Designing a minibinder against a universal stress protein

How does a small protein hold on to a surface that mixes greasy side chains, charges and exposed backbone? Nonpolar groups favor burial, while polar groups need new partners for the water they give up. That was the problem posed by this site on a universal stress protein family member from unclassified Halobacteriales.

The target sequence: MRVIVGVNGSESAMAALDAAVERARTADDDLTVAVYGGPNPVDVVETQVRDRLSTLEIDVSVERLEGHPGGLLVERAEQGEFDRIVLAGGTRSPLGKIQFDSTVEFVLMNAQTAVTLIR

The starting minibinder, 92 residues long: SSNSFDDNGYIQNIGKPGGSVDKDFFLELLDQVEDEVMLKIVLNIAKKALEAGNFEEVSDEKQELMKEIVDQFENGEITAEEFVEKLKEVLQ

Folding the sequences together gives this model.
Amino acid sequence: MRVIVGVNGSESAMAALDAAVERARTADDDLTVAVYGGPNPVDVVETQVRDRLSTLEIDVSVERLEGHPGGLLVERAEQGEFDRIVLAGGTRSPLGKIQFDSTVEFVLMNAQTAVTLIR
Amino acid sequence: SSNSFDDNGYIQNIGKPGGSVDKDFFLELLDQVEDEVMLKIVLNIAKKALEAGNFEEVSDEKQELMKEIVDQFENGEITAEEFVEKLKEVLQ
Repeated sequence: MRVIVGVNGSESAMAALDAAVERARTADDDLTVAVYGGPNPVDVVETQVRDRLSTLEIDVSVERLEGHPGGLLVERAEQGEFDRIVLAGGTRSPLGKIQFDSTVEFVLMNAQTAVTLIR
Repeated sequence: SSNSFDDNGYIQNIGKPGGSVDKDFFLELLDQVEDEVMLKIVLNIAKKALEAGNFEEVSDEKQELMKEIVDQFENGEITAEEFVEKLKEVLQ
């Protein structure tokens, strides 16, 4: 499969990256990592991701989304003929409610590409 | 495992091979519909999954009932609150 994983550097996003890498090894996926800013600047996120990928000993494409990340991710997935977008499945508030960041919300609302949420 | 995505909870917007919508996760989202953004998300997930017959552990009969509920909402025959409650009733 051609898989694109969106990562903003949060703990849940790094778990989604790890899951995407694990699947890419076992299923021989063509994996691309799209980094975007969230709580941390996109430069910090990119460094974090490249360090993690080095530790995991995998050579995958890393792309930086500079602009509206939800729109860029949807567009990149469609134009690149990706089979699947992988994103973090959200976090839980103290009251147990699932919370998505605005990028994940935009992708879920707008993508024609299949989306996998990692919880 | 070759199916790690399925083990981690999975939402598929389009009926592609290798995935289905997790019923329990979708039920959690339904319980959280408080605004138009979340309503649009659950509507989009439901429409795409029902088009493909892609709700995991939901019978074809129940998926046909859900299609009717989606149509009623989109035709303005029921409110957003009724839409959410009727879907919960089918899935529970």

All structures and binding effects described here were computed, and none was measured.

At the start, the binder's first helix lay against target Ile98 and Phe100, and its second against target Glu105, Leu108 and Met109. Its N-terminal segment reached toward the target's C-terminal strand. Each variant was made from the current lead, the best design up to that point.

1. Serine 2 to tyrosine, tyrosine 10 to leucine and lysine 40 to phenylalanine together left computed binding about the same. In the binder's N-terminal loop, Tyr2 grazed target Ala19, and Leu10 formed a backbone hydrogen bond with target Val115. On the second helix, Phe40 rested on target Met109, as the lysine had. These more hydrophobic side chains brought no net gain, and the starting design remained the current lead.

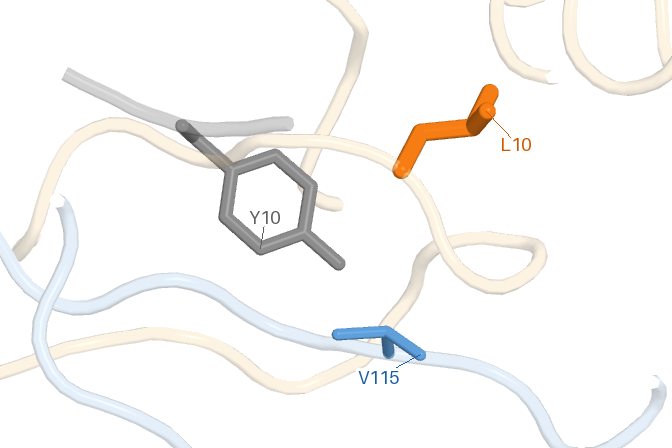
Tyrosine 10 to leucine near target Val115, with the old side chain gray, the new one orange and the target blue. Dashes in these pictures mark polar contacts in a single prediction; the text follows the consensus of the predictions, so the two can differ.

2. With isoleucine 14 to histidine and phenylalanine 25 to serine, the binder was predicted to bind far more weakly. Ile14, in a loop, had only brushed the target, whereas Phe25, on the first helix, had nestled against target Ile98, Phe100, Leu117 and Arg119. The variant could not be placed reliably and was dropped. Losing the aromatic ring from that largely nonpolar patch seemed the likelier cause, although neither mutation was tested alone.

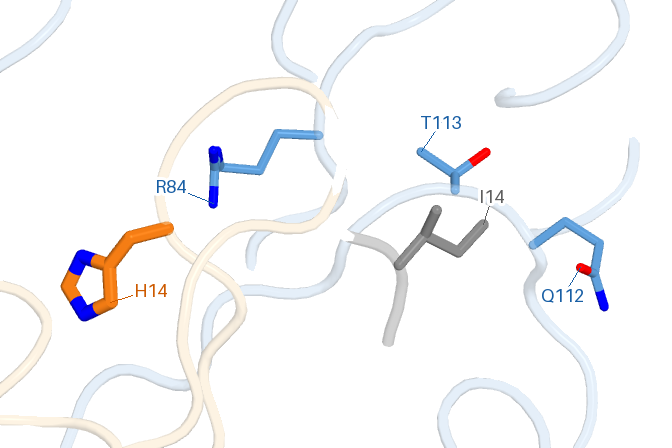
Isoleucine 14 to histidine, overlaid near target Arg84, Gln112 and Thr113.

3. Asparagine 13 to valine and lysine 48 to asparagine sent computed binding sharply up. Asn13 had made only glancing contact from the binder's strand, but Val13 settled against target Leu108 and Leu117 and paired its backbone with target Val115. Binder Ile11 gained a backbone bond to target Leu117, while position 48, on the second helix, stayed peripheral. Valine's liking for extended structure may have encouraged strand pairing, though its share was not isolated. Both mutations were carried forward.

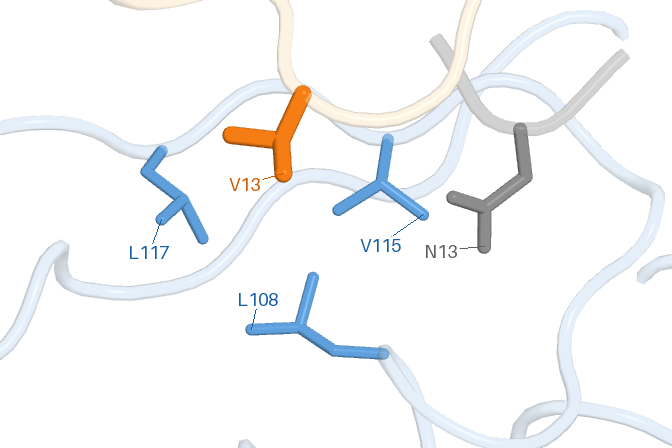
Asparagine 13 to valine, overlaid beside target Leu108, Val115 and Leu117.

4. Phenylalanine 5 to tryptophan was expected to make little difference. From the N-terminal loop, the larger ring kept phenylalanine's contacts with target Arg23, Arg84 and Val86 and also reached Val3 and Thr116. Covering more surface here apparently added little, and the mutation was not kept.

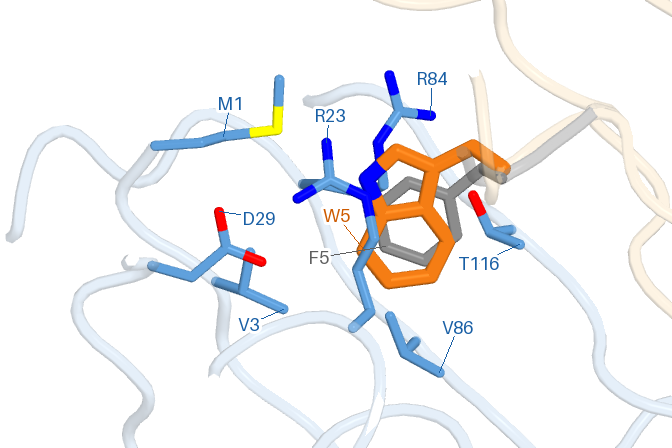
Phenylalanine 5 to tryptophan among target Val3, Arg23, Arg84, Val86 and Thr116.

5. The variant with isoleucine 14 to proline was predicted to bind more tightly and became the current lead. Just beyond the binder's strand, Ile14 had lain against target Leu108, Ala111, Ala114 and Val115, with a backbone bond to Val115. Proline merely skimmed target Ala114. Some contacts elsewhere also disappeared, but binder Ile11 now pressed on target Gly90 and Leu117, and binder Val13 on target Val115. Proline's restricted backbone may have helped seat the neighboring strand.

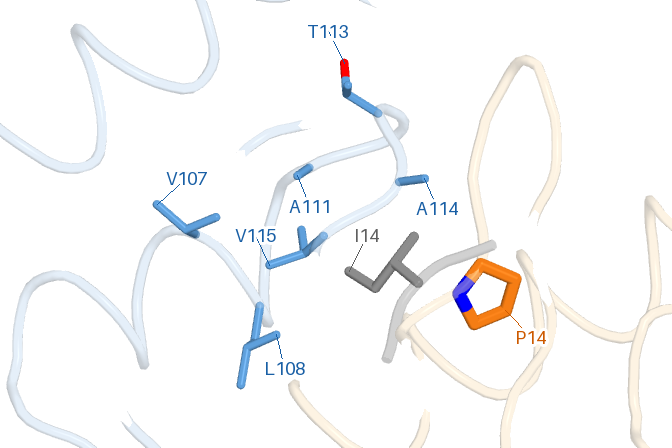
Isoleucine 14 to proline beside target Leu108, Ala111, Ala114 and Val115.

6. Asparagine 44 to threonine was expected to hurt binding badly. From the second helix, Asn44 had hydrogen bonded to the backbone of target Leu108, Met109 and Ala111, where a target helix ended. Threonine lost those bonds and hardly reached the surface. Its short, branched side chain probably could not stand in for an amide that satisfied exposed backbone groups, so asparagine stayed.

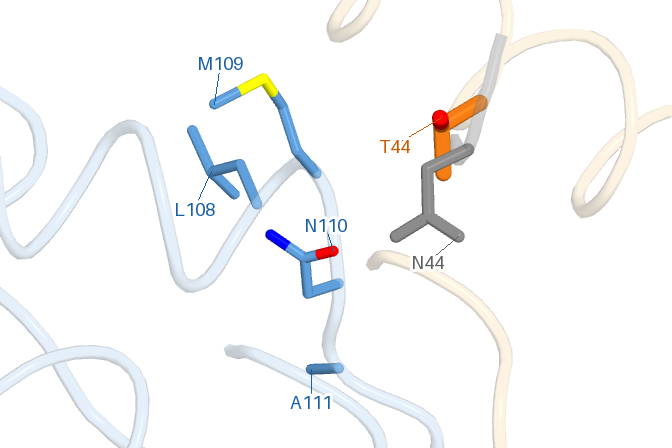
Asparagine 44 to threonine facing target Leu108, Met109, Asn110 and Ala111.

7. After asparagine 3 to arginine, valine 13 to isoleucine and proline 17 to asparagine, computed binding went up. On the strand, Ile13 kept valine's contacts with target Leu108 and Val115, including the backbone bond. In the loops, Arg3 gave up a hydrogen bond to target Glu22, Asn17 lost proline's contact with target Asp83, and binder Lys16 came to rest on target Gln112. Isoleucine may have filled its space better, but the contacts singled out no cause. All three mutations entered the current lead.

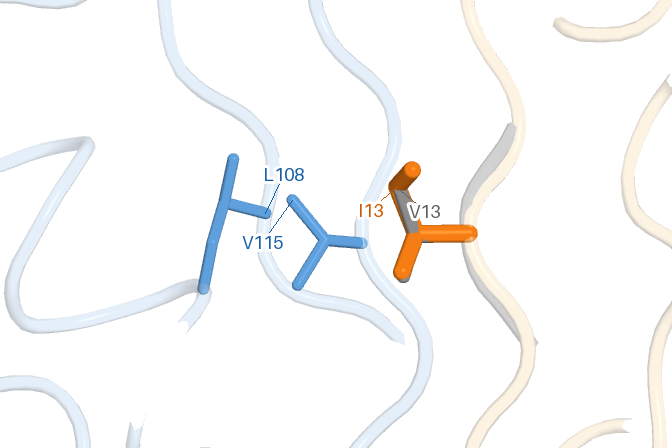
Valine 13 to isoleucine next to target Leu108 and Val115.

8. Isoleucine 13 to leucine, glycine 15 to glutamate and leucine 29 to valine gave a variant predicted to bind much more weakly. No dependable bound structure emerged, and it was discarded. Leucine might have suited the strand less well, glutamate might have crowded the loop near target Thr113, and the shorter valine might have fallen short of target Phe100 from the first helix. These possibilities could not be separated.

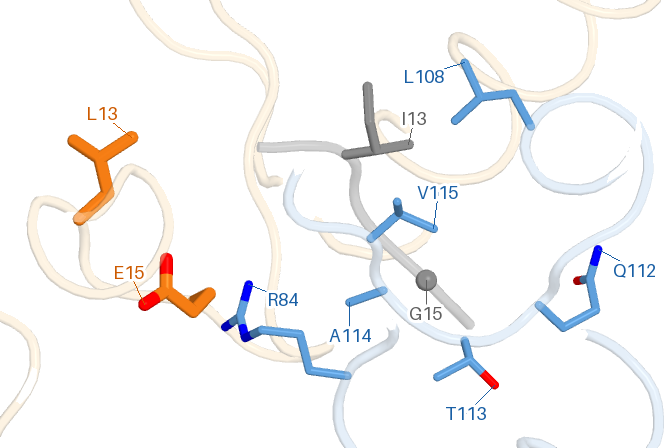
Isoleucine 13 to leucine and glycine 15 to glutamate, overlaid near target Leu108 and Gln112 through Val115.

9. Glycine 15 to serine, on its own, drove computed binding steeply down. Serine sat more closely against target Thr113 and Ala114 than glycine had, but neighboring binder Lys16 traded its backbone-to-backbone bond with target Gln112 for a different hydrogen bond to that residue. Glycine can adopt backbone angles that are costly for other residues, and this loop probably needed that freedom or simply lacked room. Glycine was retained.

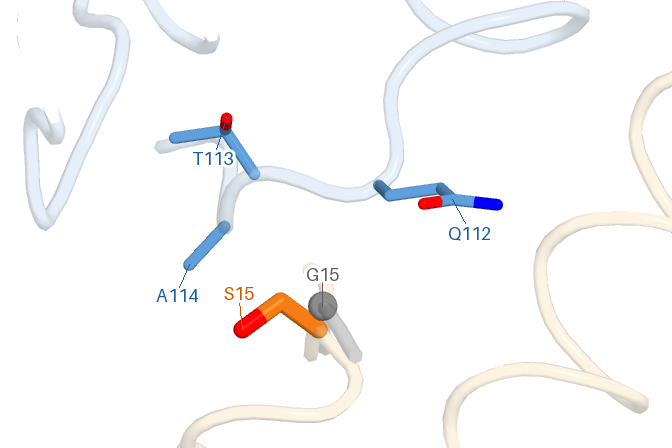
Glycine 15 to serine alongside target Gln112, Thr113 and Ala114.

10. Phenylalanine 5 to serine left predicted binding essentially unchanged. The ring had touched target Ala20, Arg23, Arg84, Val86 and Thr116, while serine made no lasting contact. A new backbone bond between binder Gly9 and target Arg119 may have compensated. Taken with the tryptophan result, this suggested that position 5 mattered less than its broad footprint implied. The current lead stood.

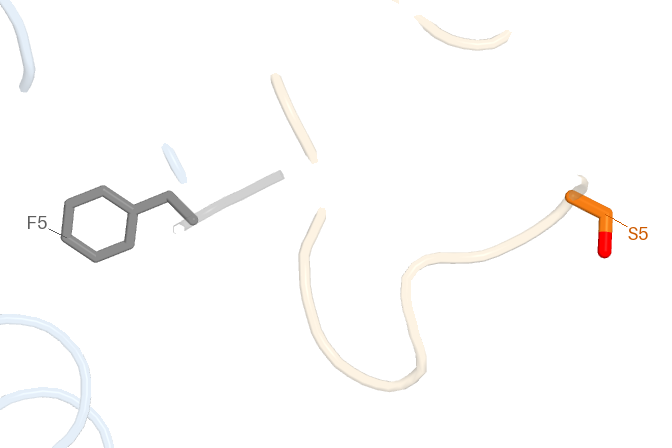
Phenylalanine 5 to serine, overlaid, with no target residue near enough to draw.

11. Glycine 9 to tryptophan, isoleucine 11 to leucine and lysine 16 to arginine were together expected to hurt binding. Leu11 kept the strand's backbone bond to target Leu117 but lost touch with Gly90 and Arg119. In the flanking loops, Trp9 gained a backbone bond to target Arg119, and Arg16 preserved the salt bridge to target Glu78. With gains as well as losses, the contacts did not explain the decline. None of these mutations was kept.

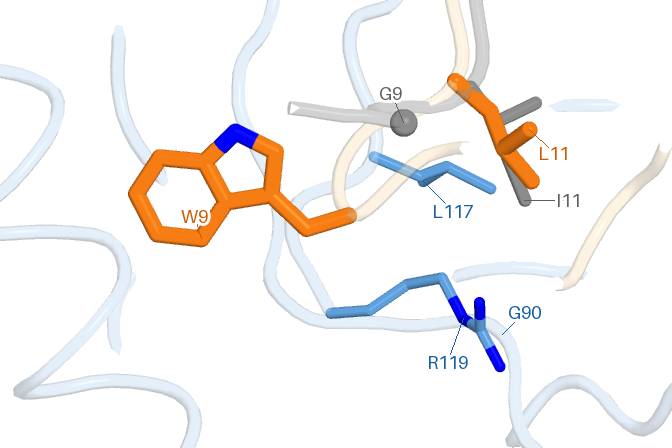
Isoleucine 11 to leucine and glycine 9 to tryptophan near target Gly90, Leu117 and Arg119.

12. With isoleucine 11 to threonine, computed binding held roughly level. Threonine gave up isoleucine's packing against target Gly90, Leu117 and Arg119, yet maintained the backbone bond to Leu117. Both residues branch at the beta carbon and favor strands, so shape may have counted for more than hydrophobic contact here. The current lead kept isoleucine.

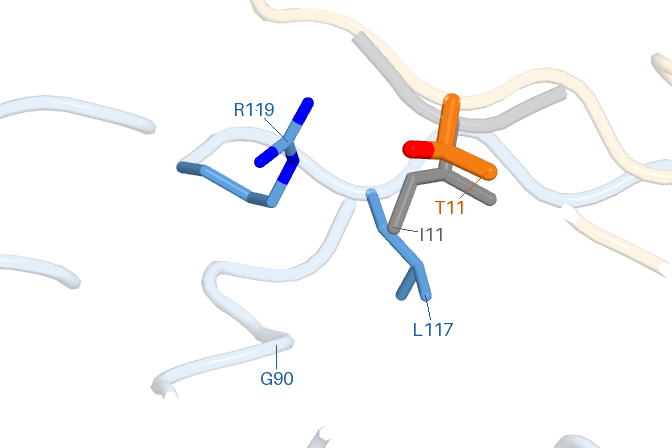
Isoleucine 11 to threonine beside target Gly90, Leu117 and Arg119.

13. Glycine 15 to proline, combined with valine 37 to isoleucine, was predicted to weaken binding greatly. On the second helix, Ile37 met target Glu105 and Met109 just as valine had. Pro15 leaned on target Ala114, and binder Lys16 again lost its backbone bond to target Gln112. The echo of the serine variant pointed to the loop, without clearing Ile37, and both mutations were set aside.

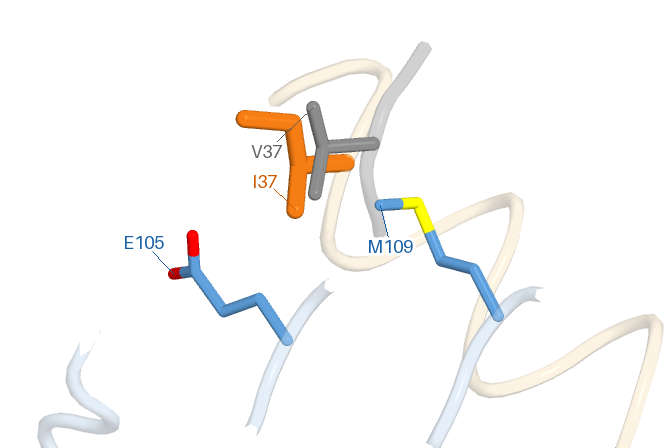
Valine 37 to isoleucine opposite target Glu105 and Met109.

14. Arginine 3 to glutamine, tyrosine 10 to glutamine and isoleucine 41 to arginine brought a large fall in computed binding. The variant's position on the target was uncertain, and it went no further. Binder Arg3 had been marginal, but Tyr10 had covered target Thr116 and Ile118, and Ile41, on the second helix, had sat among target Phe100, Glu105, Leu108 and Met109. A charge in that mostly nonpolar patch was plausibly costly, as was losing the tyrosine ring.

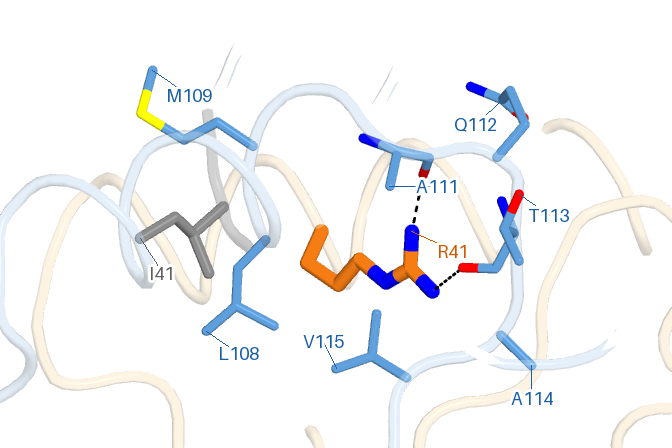
Isoleucine 41 to arginine with target Leu108, Met109 and Ala111 through Val115.

15. The variant carrying phenylalanine 5 to leucine and isoleucine 11 to glutamate was predicted to bind far more weakly and was not adopted. Leu5 still reached target Arg23 and Val86. Glu11 kept only the backbone bond to target Leu117, and binder Met38 lost contact with target Phe100. Because threonine had shed the same packing at position 11 harmlessly, glutamate's charge or poorer strand preference seemed a better explanation, though Leu5 could have contributed.

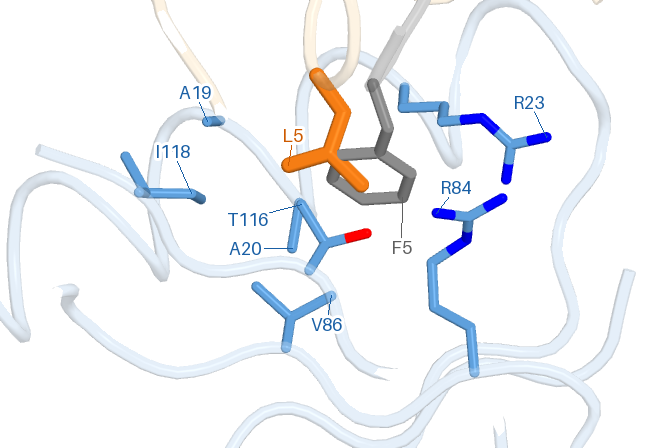
Phenylalanine 5 to leucine among target Ala19, Arg23, Arg84 and Val86.

16. Serine 1 to asparagine was expected neither to help nor to hurt appreciably. Serine had brushed target Thr26, and asparagine found no stable partner. The tip of the chain was probably too loosely held to matter, and the current lead was unchanged.

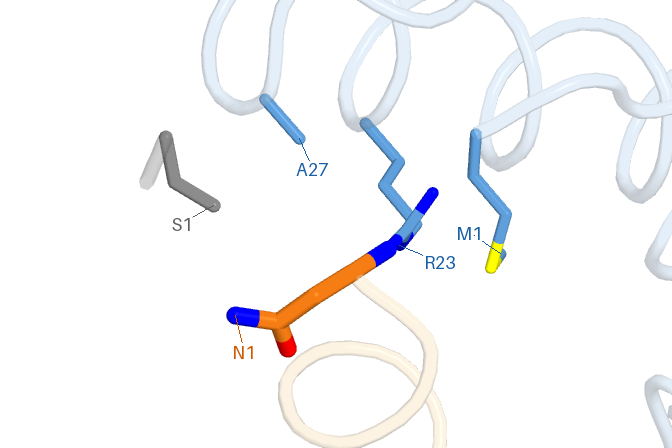
Serine 1 to asparagine, overlaid near target Met1, Arg23 and Ala27.

17. With serine 2 to alanine, glutamine 12 to aspartate and isoleucine 41 to tyrosine, computed binding dropped a long way. The variant yielded no trustworthy complex and was rejected. Binder Ser2 had had no regular partner, but Gln12, on the strand, had hydrogen bonded to target Arg84 and Thr116. Aspartate may have been too short to do the same, or tyrosine too bulky for the space by target Leu108 and Met109.

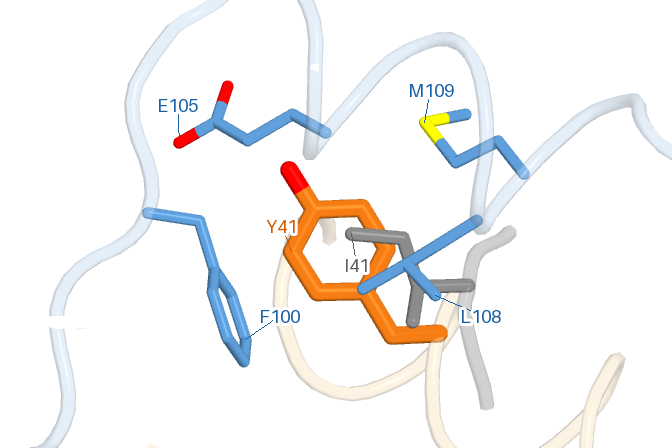
Isoleucine 41 to tyrosine amid target Phe100, Glu105, Leu108 and Met109.

18. Isoleucine 11 to valine, glycine 15 to glutamate and asparagine 44 to aspartate were expected to hurt binding severely. The bound arrangement was unresolved, and the current lead stayed. Valine was a conservative change for a strand, whereas the other mutations struck positions already sensitive on their own. Glutamate may have distorted the loop, and aspartate lacked the amide needed to donate hydrogen bonds to target backbone carbonyls.

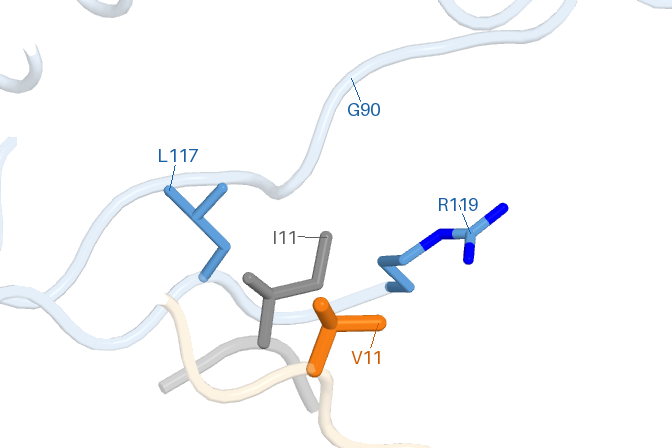
Isoleucine 11 to valine near target Gly90, Leu117 and Arg119.

The best design overall was variant 7, which had a confidently modelled interface and was predicted to bind far more tightly than the start. It carried asparagine 3 to arginine, asparagine 13 to isoleucine, isoleucine 14 to proline, proline 17 to asparagine and lysine 48 to asparagine.

Its sequence: SSRSFDDNGYIQIPGKNGGSVDKDFFLELLDQVEDEVMLKIVLNIAKNALEAGNFEEVSDEKQELMKEIVDQFENGEITAEEFVEKLKEVLQ

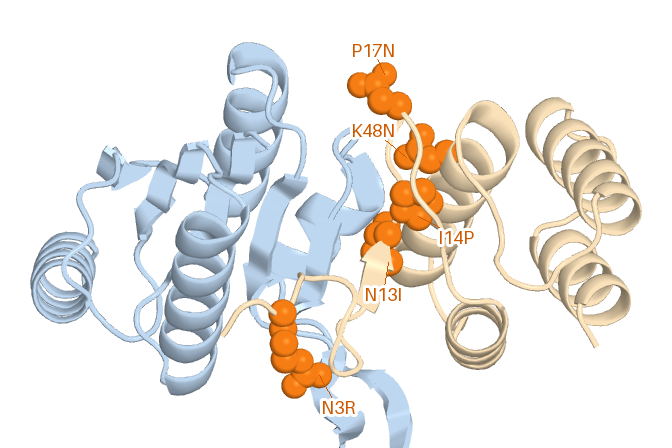
The whole final complex, with the target pale blue, the binder pale orange and side chains that differ from the start as orange spheres.

So what did this target want from a binder? The predictions favored a short strand paired with the backbone of target Val115 and Leu117. That strand did best with an uncharged, beta-branched residue at binder position 11 and valine or isoleucine at 13, while Gln12 supplied side-chain hydrogen bonds. Beyond it, they favored proline at 14 and glycine at 15, with binder Lys16 reaching target Gln112 and Glu78.

On the helices, the predictions favored the amide of binder Asn44 against the target backbone at Leu108 and Ala111. They also supported hydrophobic residues at binder positions 25, 29 and 41, covering target Ile98, Phe100, Leu108 and Met109, although that evidence came only from combined mutations. Salt bridges from binder Glu28 and Glu34 to target Arg92 and Lys97 persisted but were never tested, and binder positions 1 and 5 offered little to gain. The clearest changes to avoid were adding a side chain at binder position 15 and removing the amide at 44, followed, less certainly, by a negative charge at 11, a small polar residue at 25, and a charged or bulky one at 41.